# Substitutions in a nanobody against a HicB-like antitoxin

The nanobody covers a helical surface and the adjoining loops of a HicB-like antitoxin domain-containing protein from Stomatobaculum. This surface mixes phenylalanines and prolines with polar and acidic side chains.

Target sequence: MSRYAYPTIFTPEAEGGYSVHFPDLQSCYTCGDTLTDAIYMAEDVLAFTLFGFEQENTTPPVPSEHLTAPAGSFVNWILGNTIWYRKREECRKRKEAKENAQKS

Starting nanobody: QVQLQESGGGLVQPGGSLRLSCAASGFTIMYHLMYWVRQAPEKGLEWVSTIEGYGGRTYYKDSVKGRFTVSRDNAKNTLYLQMNSLKPEDAAQYYCATDRYDGTRWRDYRGQGTQVTVSS

Predicted complex (target, then binder):
């Protein structure tokens, strides 16, 4: 599985833009200057976080389906896809293997 | 078993530099968000910097932007904090930290810390 959905809390900032956190994923925060940027950044940090669970073969927390946002904030569901991080890791491992073989 | 061990602290004059290290074992730092926090005497923990593990973005508390640089060496499984232009207010015990999910709950990990002292 490479696609995951988690709810987030988006909080508009007084100077504009948004702060974003995932209640189910501790210390998983991001932000953006616009709603679009905040969504894009949320998708990226989610993808990276779930890629970490995949690499360690551990089960991530179950997403909370019924979050209530504080006043002034709202819930947004974010889709993360780990495929790009998986492909980058495959390329890194091939490069590392080539470098190690050339040192022998 | 997850372990984090900070080193590289010491006494430095204002305007000086130090490089902190955090050696990690029991997990691969490349796959996790890693961060630095600090604690001055009689103060709470204060977030300093965060690094995404995979070619990733770095984030800094405003008061350290431009002076501190967080980095990592994935081959050595080691996190770094380069601190330049140090000020008396930067004096603190510095900890590297991460959060990990164990299947039922989140666990907070940090080392014993390393002391940074800035003498006037």
């Amino acid at each position: 599985m490479s696609r995951y959905a988690y709810p987030t809390i988006f909080t508009p900032e007084a100077e504009g833009g948004y702060s974003v956190h995932f209640p189910d994923l501790q210390s998983c925060y991001t932000c953006g200057d616009t709603l679009t940027d905040a969504i894009y950044m949320a998708e990226d940090v989610l993808a990276f976080t779930l890629f970490g669970f995949e690499q360690e073969n551990t089960t991530p927390p179950v997403p909370s389906e019924h979050l209530t946002a504080p006043a002034g904030s709202f819930v947004n569901w974010i889709l993360g896809n780990t495929i790009w991080y998986r492909k980058r890791e495959e390329c890194r491992k091939r490069k590392e293997a080539k470098e190690n073989a050339q040192k022998s | 078993q997850v372990q984090l061990q900070e080193s590289g602290g010491g006494l430095v004059q204002p305007g000086g530099s130090l490089r902190l290290s955090c050696a990690a074992s029991g997990f691969t730092i490349m796959y996790h968000l890693m961060y630095w926090v600090r604690q001055a005497p009689e103060k709470g923990l204060e977030w300093v910097s965060t690094i995404e593990g995979y070619g990733g973005r770095t984030y800094y508390k405003d008061s350290v932007k431009g002076r501190f640089t967080v980095s990592r060496d994935n081959a050595k499984n080691t996190l770094y904090l380069q601190m330049n232009s140090l000020k008396p207010e930067d004096a603190a015990q510095y900890y590297c930290a991460t959060d990990r999910y164990d299947g039922t709950r989140w666990r907070d990990y940090r080392g014993q810390g390393t002391q940074v002292t800035v003498s006037s």

Every structure and binding outcome described here is computed, not measured. Numbering is sequential along each chain and follows no antibody scheme. Each candidate is built from, and compared with, the parent sequence, meaning the best design so far.

## Y101W

In the nanobody's CDR3, Tyr101 rests against target Phe53, Pro60 and Pro61. With tryptophan there, predicted affinity is about the same, and the parent sequence is retained. The larger ring keeps these contacts and adds a hydrogen bond to the target's Thr59 backbone, apparently for little net benefit.

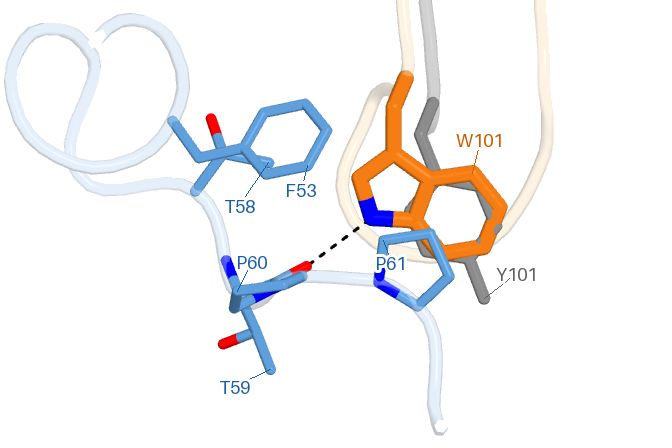
Y101W, with the old side chain in gray, the new one in orange, and target residues including Phe53, Thr59, Pro60 and Pro61 in blue. These views use one predicted model apiece and draw its polar contacts as dashes; some don't hold up in repeat predictions, and the text doesn't count them.

## Y31R + Y35L

Both substitutions lie in CDR1. Tyr31 contacts target Phe51, Gln55 and Glu89, hydrogen bonding to the last, while Tyr35 grazes target Ser27. The candidate ranks lower and cannot be placed reliably on the target. Lost aromatic packing at position 31 may contribute, although the two effects cannot be separated.

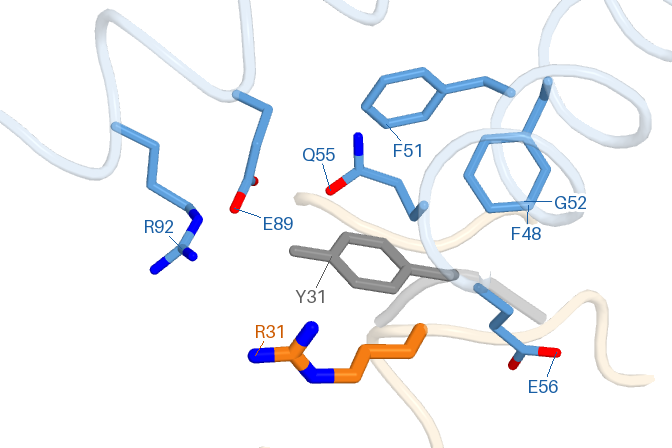
Y31R near target Phe51, Gln55 and Glu89.

## H32I

His32 of CDR1 lies against target Glu56 and hydrogen bonds to it. Isoleucine is predicted to diminish binding. No dependable pose emerges, plausibly because a hydrocarbon side chain offers the carboxylate no polar partner.

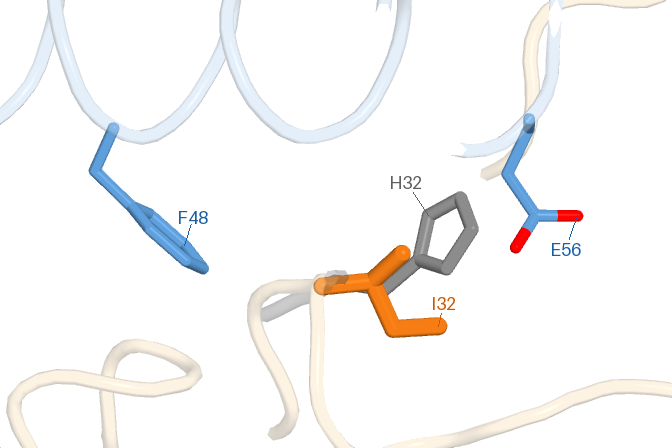
H32I with target Phe48 and Glu56.

## Y54F + G55H

In CDR2, Tyr54 sits among target Phe48, Phe51, Tyr85, Arg88 and Glu89, hydrogen bonding to the last two, and Gly55 just reaches Arg88. This pair scores below the parent sequence, with an uncertain pose. Either removing the hydroxyl or crowding the glycine position could be responsible.

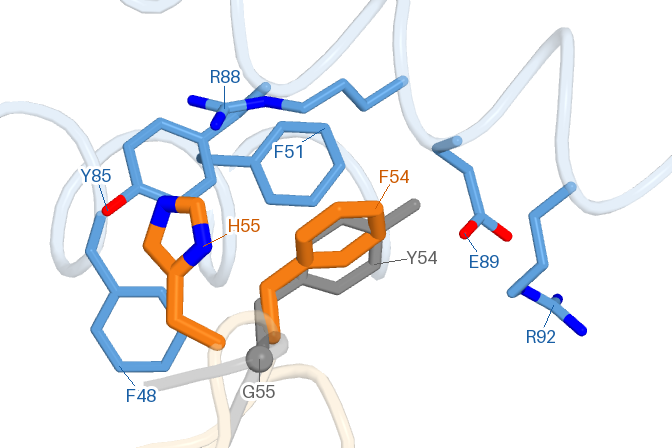
Y54F + G55H beside target Phe48, Tyr85, Arg88 and Glu89.

## G53A + Y101G

Gly53 of CDR2 brushes target Phe48, while Tyr101 covers the target patch of Phe53, Pro60 and Pro61. Predicted affinity is lower after both are replaced, and the placement is unreliable. Glycine probably leaves the patch uncovered, though the added methyl at position 53 may also interfere.

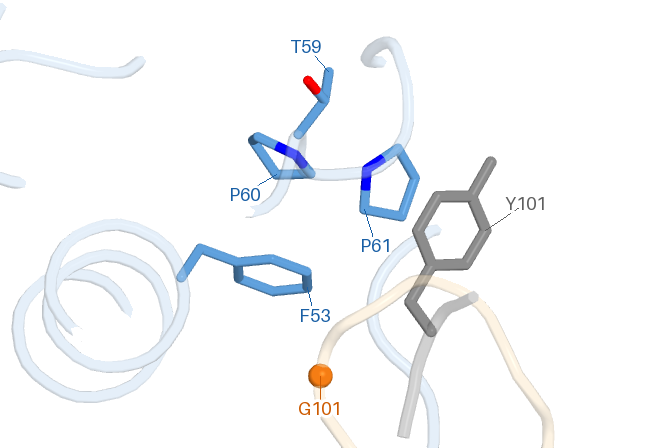
Y101G overlaid on the parent pose, with target Phe53, Pro60 and Pro61.

## D99S

Asp99 of CDR3 touches target Gln26 and hydrogen bonds to both Gln26 and Ser27. Serine is predicted to boost binding, and D99S enters the parent sequence. Ser99 keeps the Gln26 interactions but not the Ser27 bond, and nanobody Tyr54 loses its bond to the target's Glu89 backbone. These contacts do not explain the gain; a small neutral side chain may simply cost less to bury here.

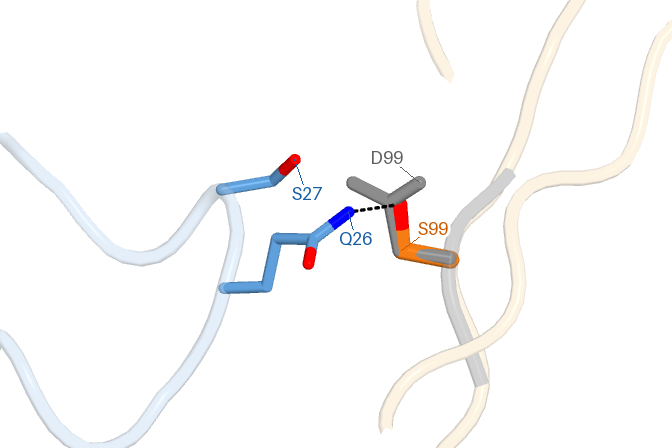
D99S with target Gln26 and Ser27.

## Y31H

Histidine replaces nanobody Tyr31, which meets target Phe51, Gln55 and Glu89. The candidate ranks far lower and lacks a well-defined pose. The smaller, more polar ring probably cannot reproduce tyrosine's packing and reach.

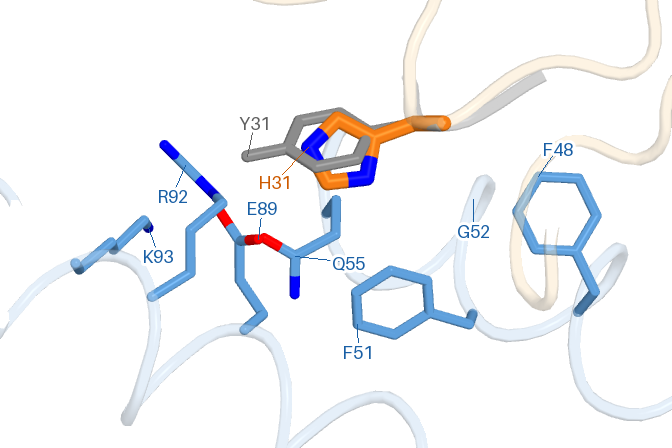
Y31H overlaid on the parent pose, near target Phe51, Gln55 and Glu89.

## H32N + Y101M

This candidate alters His32, the partner of target Glu56, and Tyr101, the ring on target Phe53, Pro60 and Pro61. Predicted affinity is much lower, and no trustworthy complex results. Asparagine may miss the hydrogen bond geometry and methionine lacks a flat face for the prolines, but neither is tested alone.

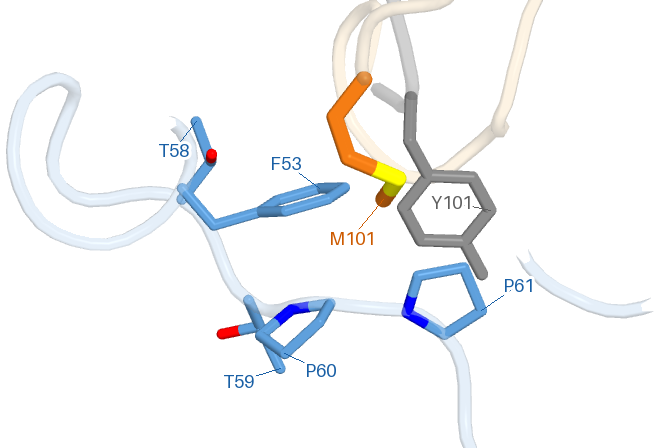
Y101M with target Phe53, Pro60 and Pro61.

## T50Y + Y59A

In CDR2, Thr50 has no consistent target contact, whereas Tyr59 touches and hydrogen bonds to target Thr30. The modelled interface deteriorates with these substitutions. Tyr50 takes over both Thr30 interactions, and Ala59 only skims target Cys31. Nanobody Tyr35 and Arg57 also gain hydrogen bonds, to the target's Ser27 backbone and Tyr40 respectively, so the contacts leave the decline unexplained.

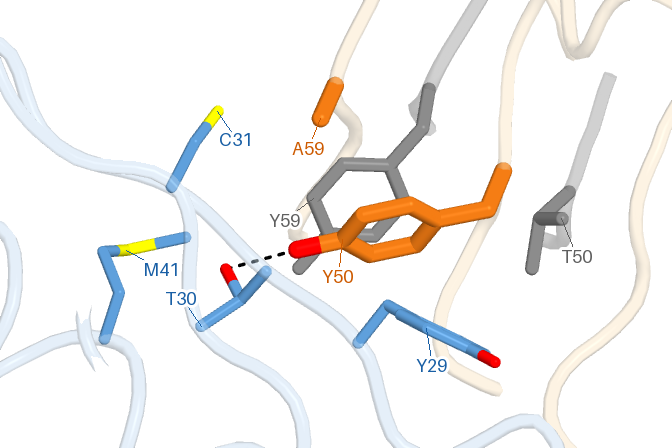
T50Y + Y59A with target Tyr29, Thr30, Cys31 and Met41.

## Y31F

This substitution removes the hydroxyl of nanobody Tyr31, which hydrogen bonds to target Glu89. The candidate scores below the parent sequence. Phe31 still meets target Gln55 and Glu89 but loses the bond and the Phe51 contact, suggesting that the hydroxyl helps seat the ring in this pose.

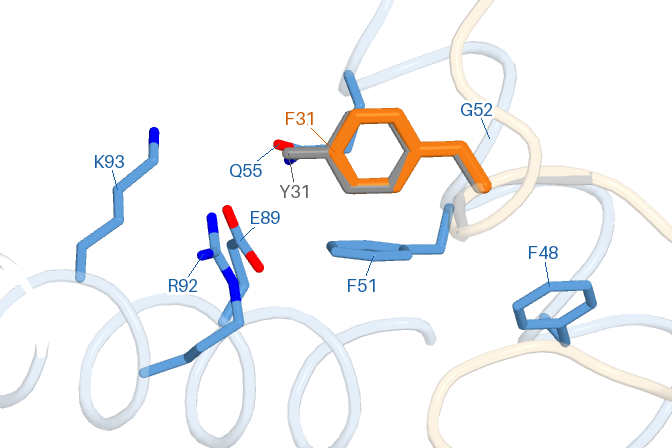
Y31F with target Phe51, Gln55 and Glu89.

## H32Y + W106N

Nanobody His32 engages target Glu56, while Trp106 of CDR3 nestles against target Leu25, Gln26, Phe53 and Pro61 and hydrogen bonds to the Asp24 backbone. Replacing both is predicted to diminish binding sharply. The pose is unresolved, perhaps through loss of the broad indole surface, crowding by Tyr32, or both.

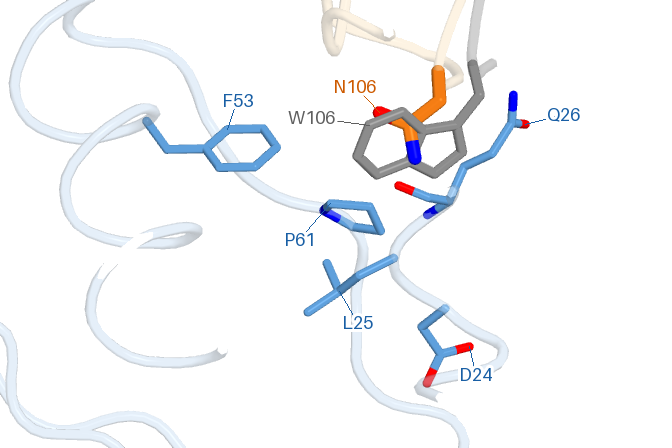
W106N overlaid on the parent pose, with target Leu25, Gln26, Phe53 and Pro61.

## W106F

Phenylalanine replaces nanobody Trp106, whose indole combines packing with the bond to target Asp24. This candidate ranks lower. Phe106 retains contact with target Leu25, Gln26, Phe53 and Pro61, so the missing hydrogen bond or smaller ring is the likely cost.

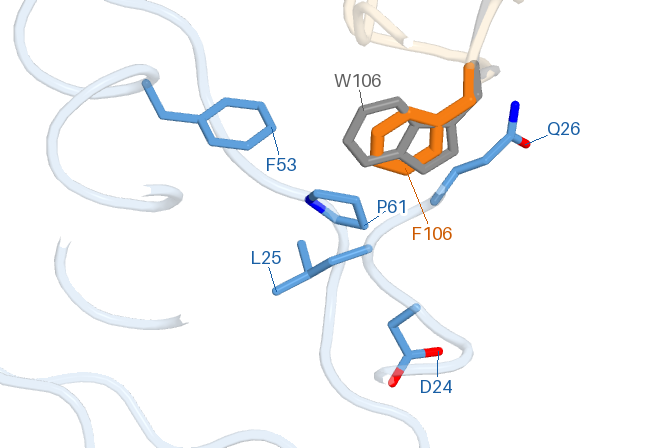
W106F among target Asp24, Leu25, Gln26, Phe53 and Pro61.

## W106I

The same tryptophan, lying against target Leu25, Gln26, Phe53 and Pro61, becomes isoleucine. Predicted affinity is far lower, and the nanobody has no reliable placement. Comparison with phenylalanine suggests that this site favors a flat aromatic ring over hydrophobicity alone.

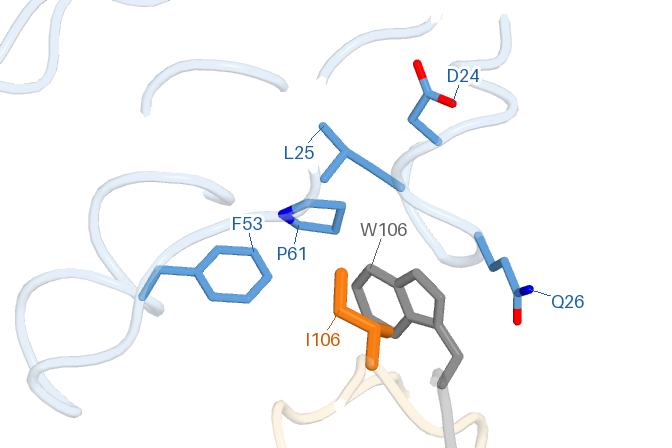
W106I among target Asp24, Leu25, Gln26, Phe53 and Pro61.

## L33D + R100K

Leu33 of CDR1 contacts target Val45 and Phe48, and Arg100 of CDR3 forms a salt bridge with target Glu56. The candidate scores far above the parent sequence, and both substitutions are carried forward.

The pose shifts. Asp33 lies against target Ser27 and Tyr29 and hydrogen bonds to both, while Lys100 preserves the salt bridge. Nanobody Tyr31 gives up its Glu89 bond but gains packing with target Phe48 and Gly52, and the nanobody's Thr28 backbone bonds to Glu56. Nanobody Met30 leaves target Arg92, and nanobody Glu52 no longer sits near the like charge of target Asp44. Pairing aspartate with hydroxyl groups and relieving repulsion plausibly help, although neither substitution can be credited alone.

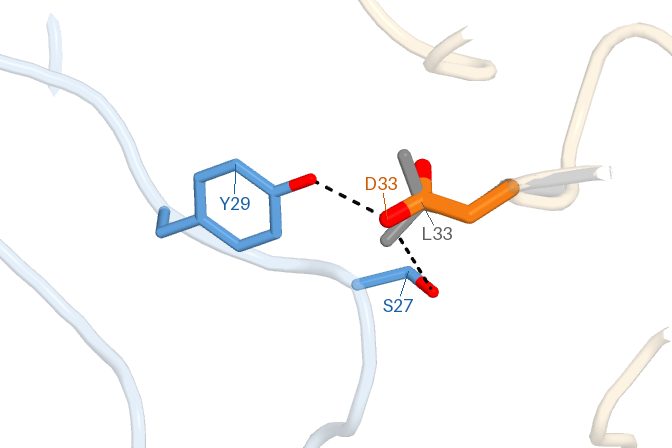
L33D with target Ser27 and Tyr29, the earlier nanobody overlaid on the candidate's pose.

## T28L

Thr28 of CDR1 hydrogen bonds to target Glu56 through its backbone. With leucine the modelled interface improves, and T28L joins the parent sequence. Leu28 keeps that bond and also leans against Glu56. Nanobody Lys100 gains a hydrogen bond to target Thr58, and Asp33 now bonds to target Ser27 through its backbone instead of its side chain. The added packing may steady the contacts around Glu56.

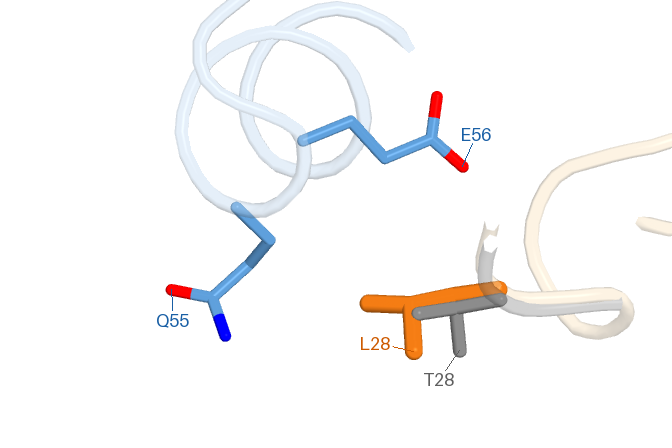
T28L beside target Gln55 and Glu56.

## Y54K + D102R

In the current pose, nanobody Tyr54 lies along target Met41, Asp44, Val45 and Phe48, hydrogen bonding to Asp44. Asp102 of CDR3 makes only glancing contact with target Thr58. The double substitution ranks far lower and yields no convincing pose. Lysine probably replaces the ring's packing poorly, but the charge reversal at position 102 may matter too.

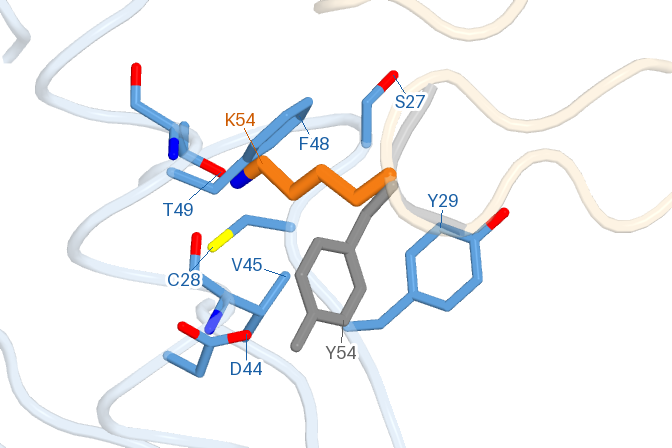
Y54K overlaid on the parent pose, near target Tyr29, Asp44, Val45 and Phe48.

## D102G

Nanobody Asp102, at the fringe of target Thr58, now changes alone. Glycine is predicted to diminish binding greatly. Gly102 scarcely reaches target Gln26, and the nanobody loses His32 packing with Glu56, the Lys100 bond to Thr58 and Tyr101 packing with Phe53. Its Leu28 and Ser99 gain contacts with target Gln55 and Ser27, respectively. Aspartate may therefore act indirectly, holding CDR3 in a shape that flexible glycine does not maintain.

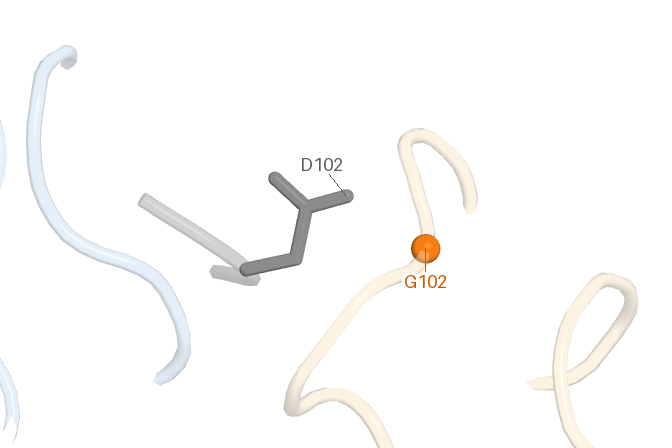
D102G, with the parent nanobody overlaid on the candidate's pose.

## D99S + L33D + R100K + T28L

The best design overall carries these four substitutions. It ranks far higher than the starting nanobody, and its interface is predicted with confidence.

Final sequence: QVQLQESGGGLVQPGGSLRLSCAASGFLIMYHDMYWVRQAPEKGLEWVSTIEGYGGRTYYKDSVKGRFTVSRDNAKNTLYLQMNSLKPEDAAQYYCATSKYDGTRWRDYRGQGTQVTVSS

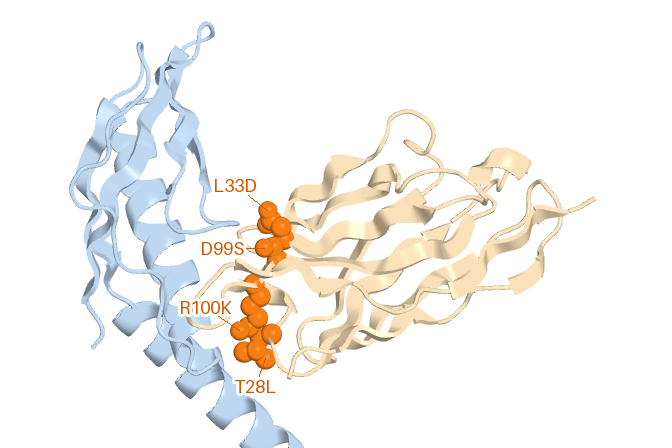
The final complex, with the target in pale blue, the nanobody in pale orange and the substituted side chains as orange spheres.

## What the target favors

The predictions favor aromatic side chains on the target's hydrophobic patches. Nanobody Tyr31 and Tyr54 cover the helical surface around Phe48, while Tyr101 and Trp106 share Phe53 and Pro61. Position 101 also accepts tryptophan, whereas even phenylalanine falls short at positions 31 and 106, as tested before the pose shift.

Polar partners suit the remaining surface. Target Glu56 is met by His32, a positive charge at position 100 and leucine packing at position 28. Target Gln26, Ser27 and Tyr29 pair with the nanobody's small, neutral Ser99 and acidic Asp33 and Glu52.

The predictions argue against shrinking the aromatic anchors, placing a purely hydrophobic residue at position 32, or exchanging Asp102 for glycine despite its marginal contact. Extra hydrogen bonds alone do not ensure higher predicted affinity.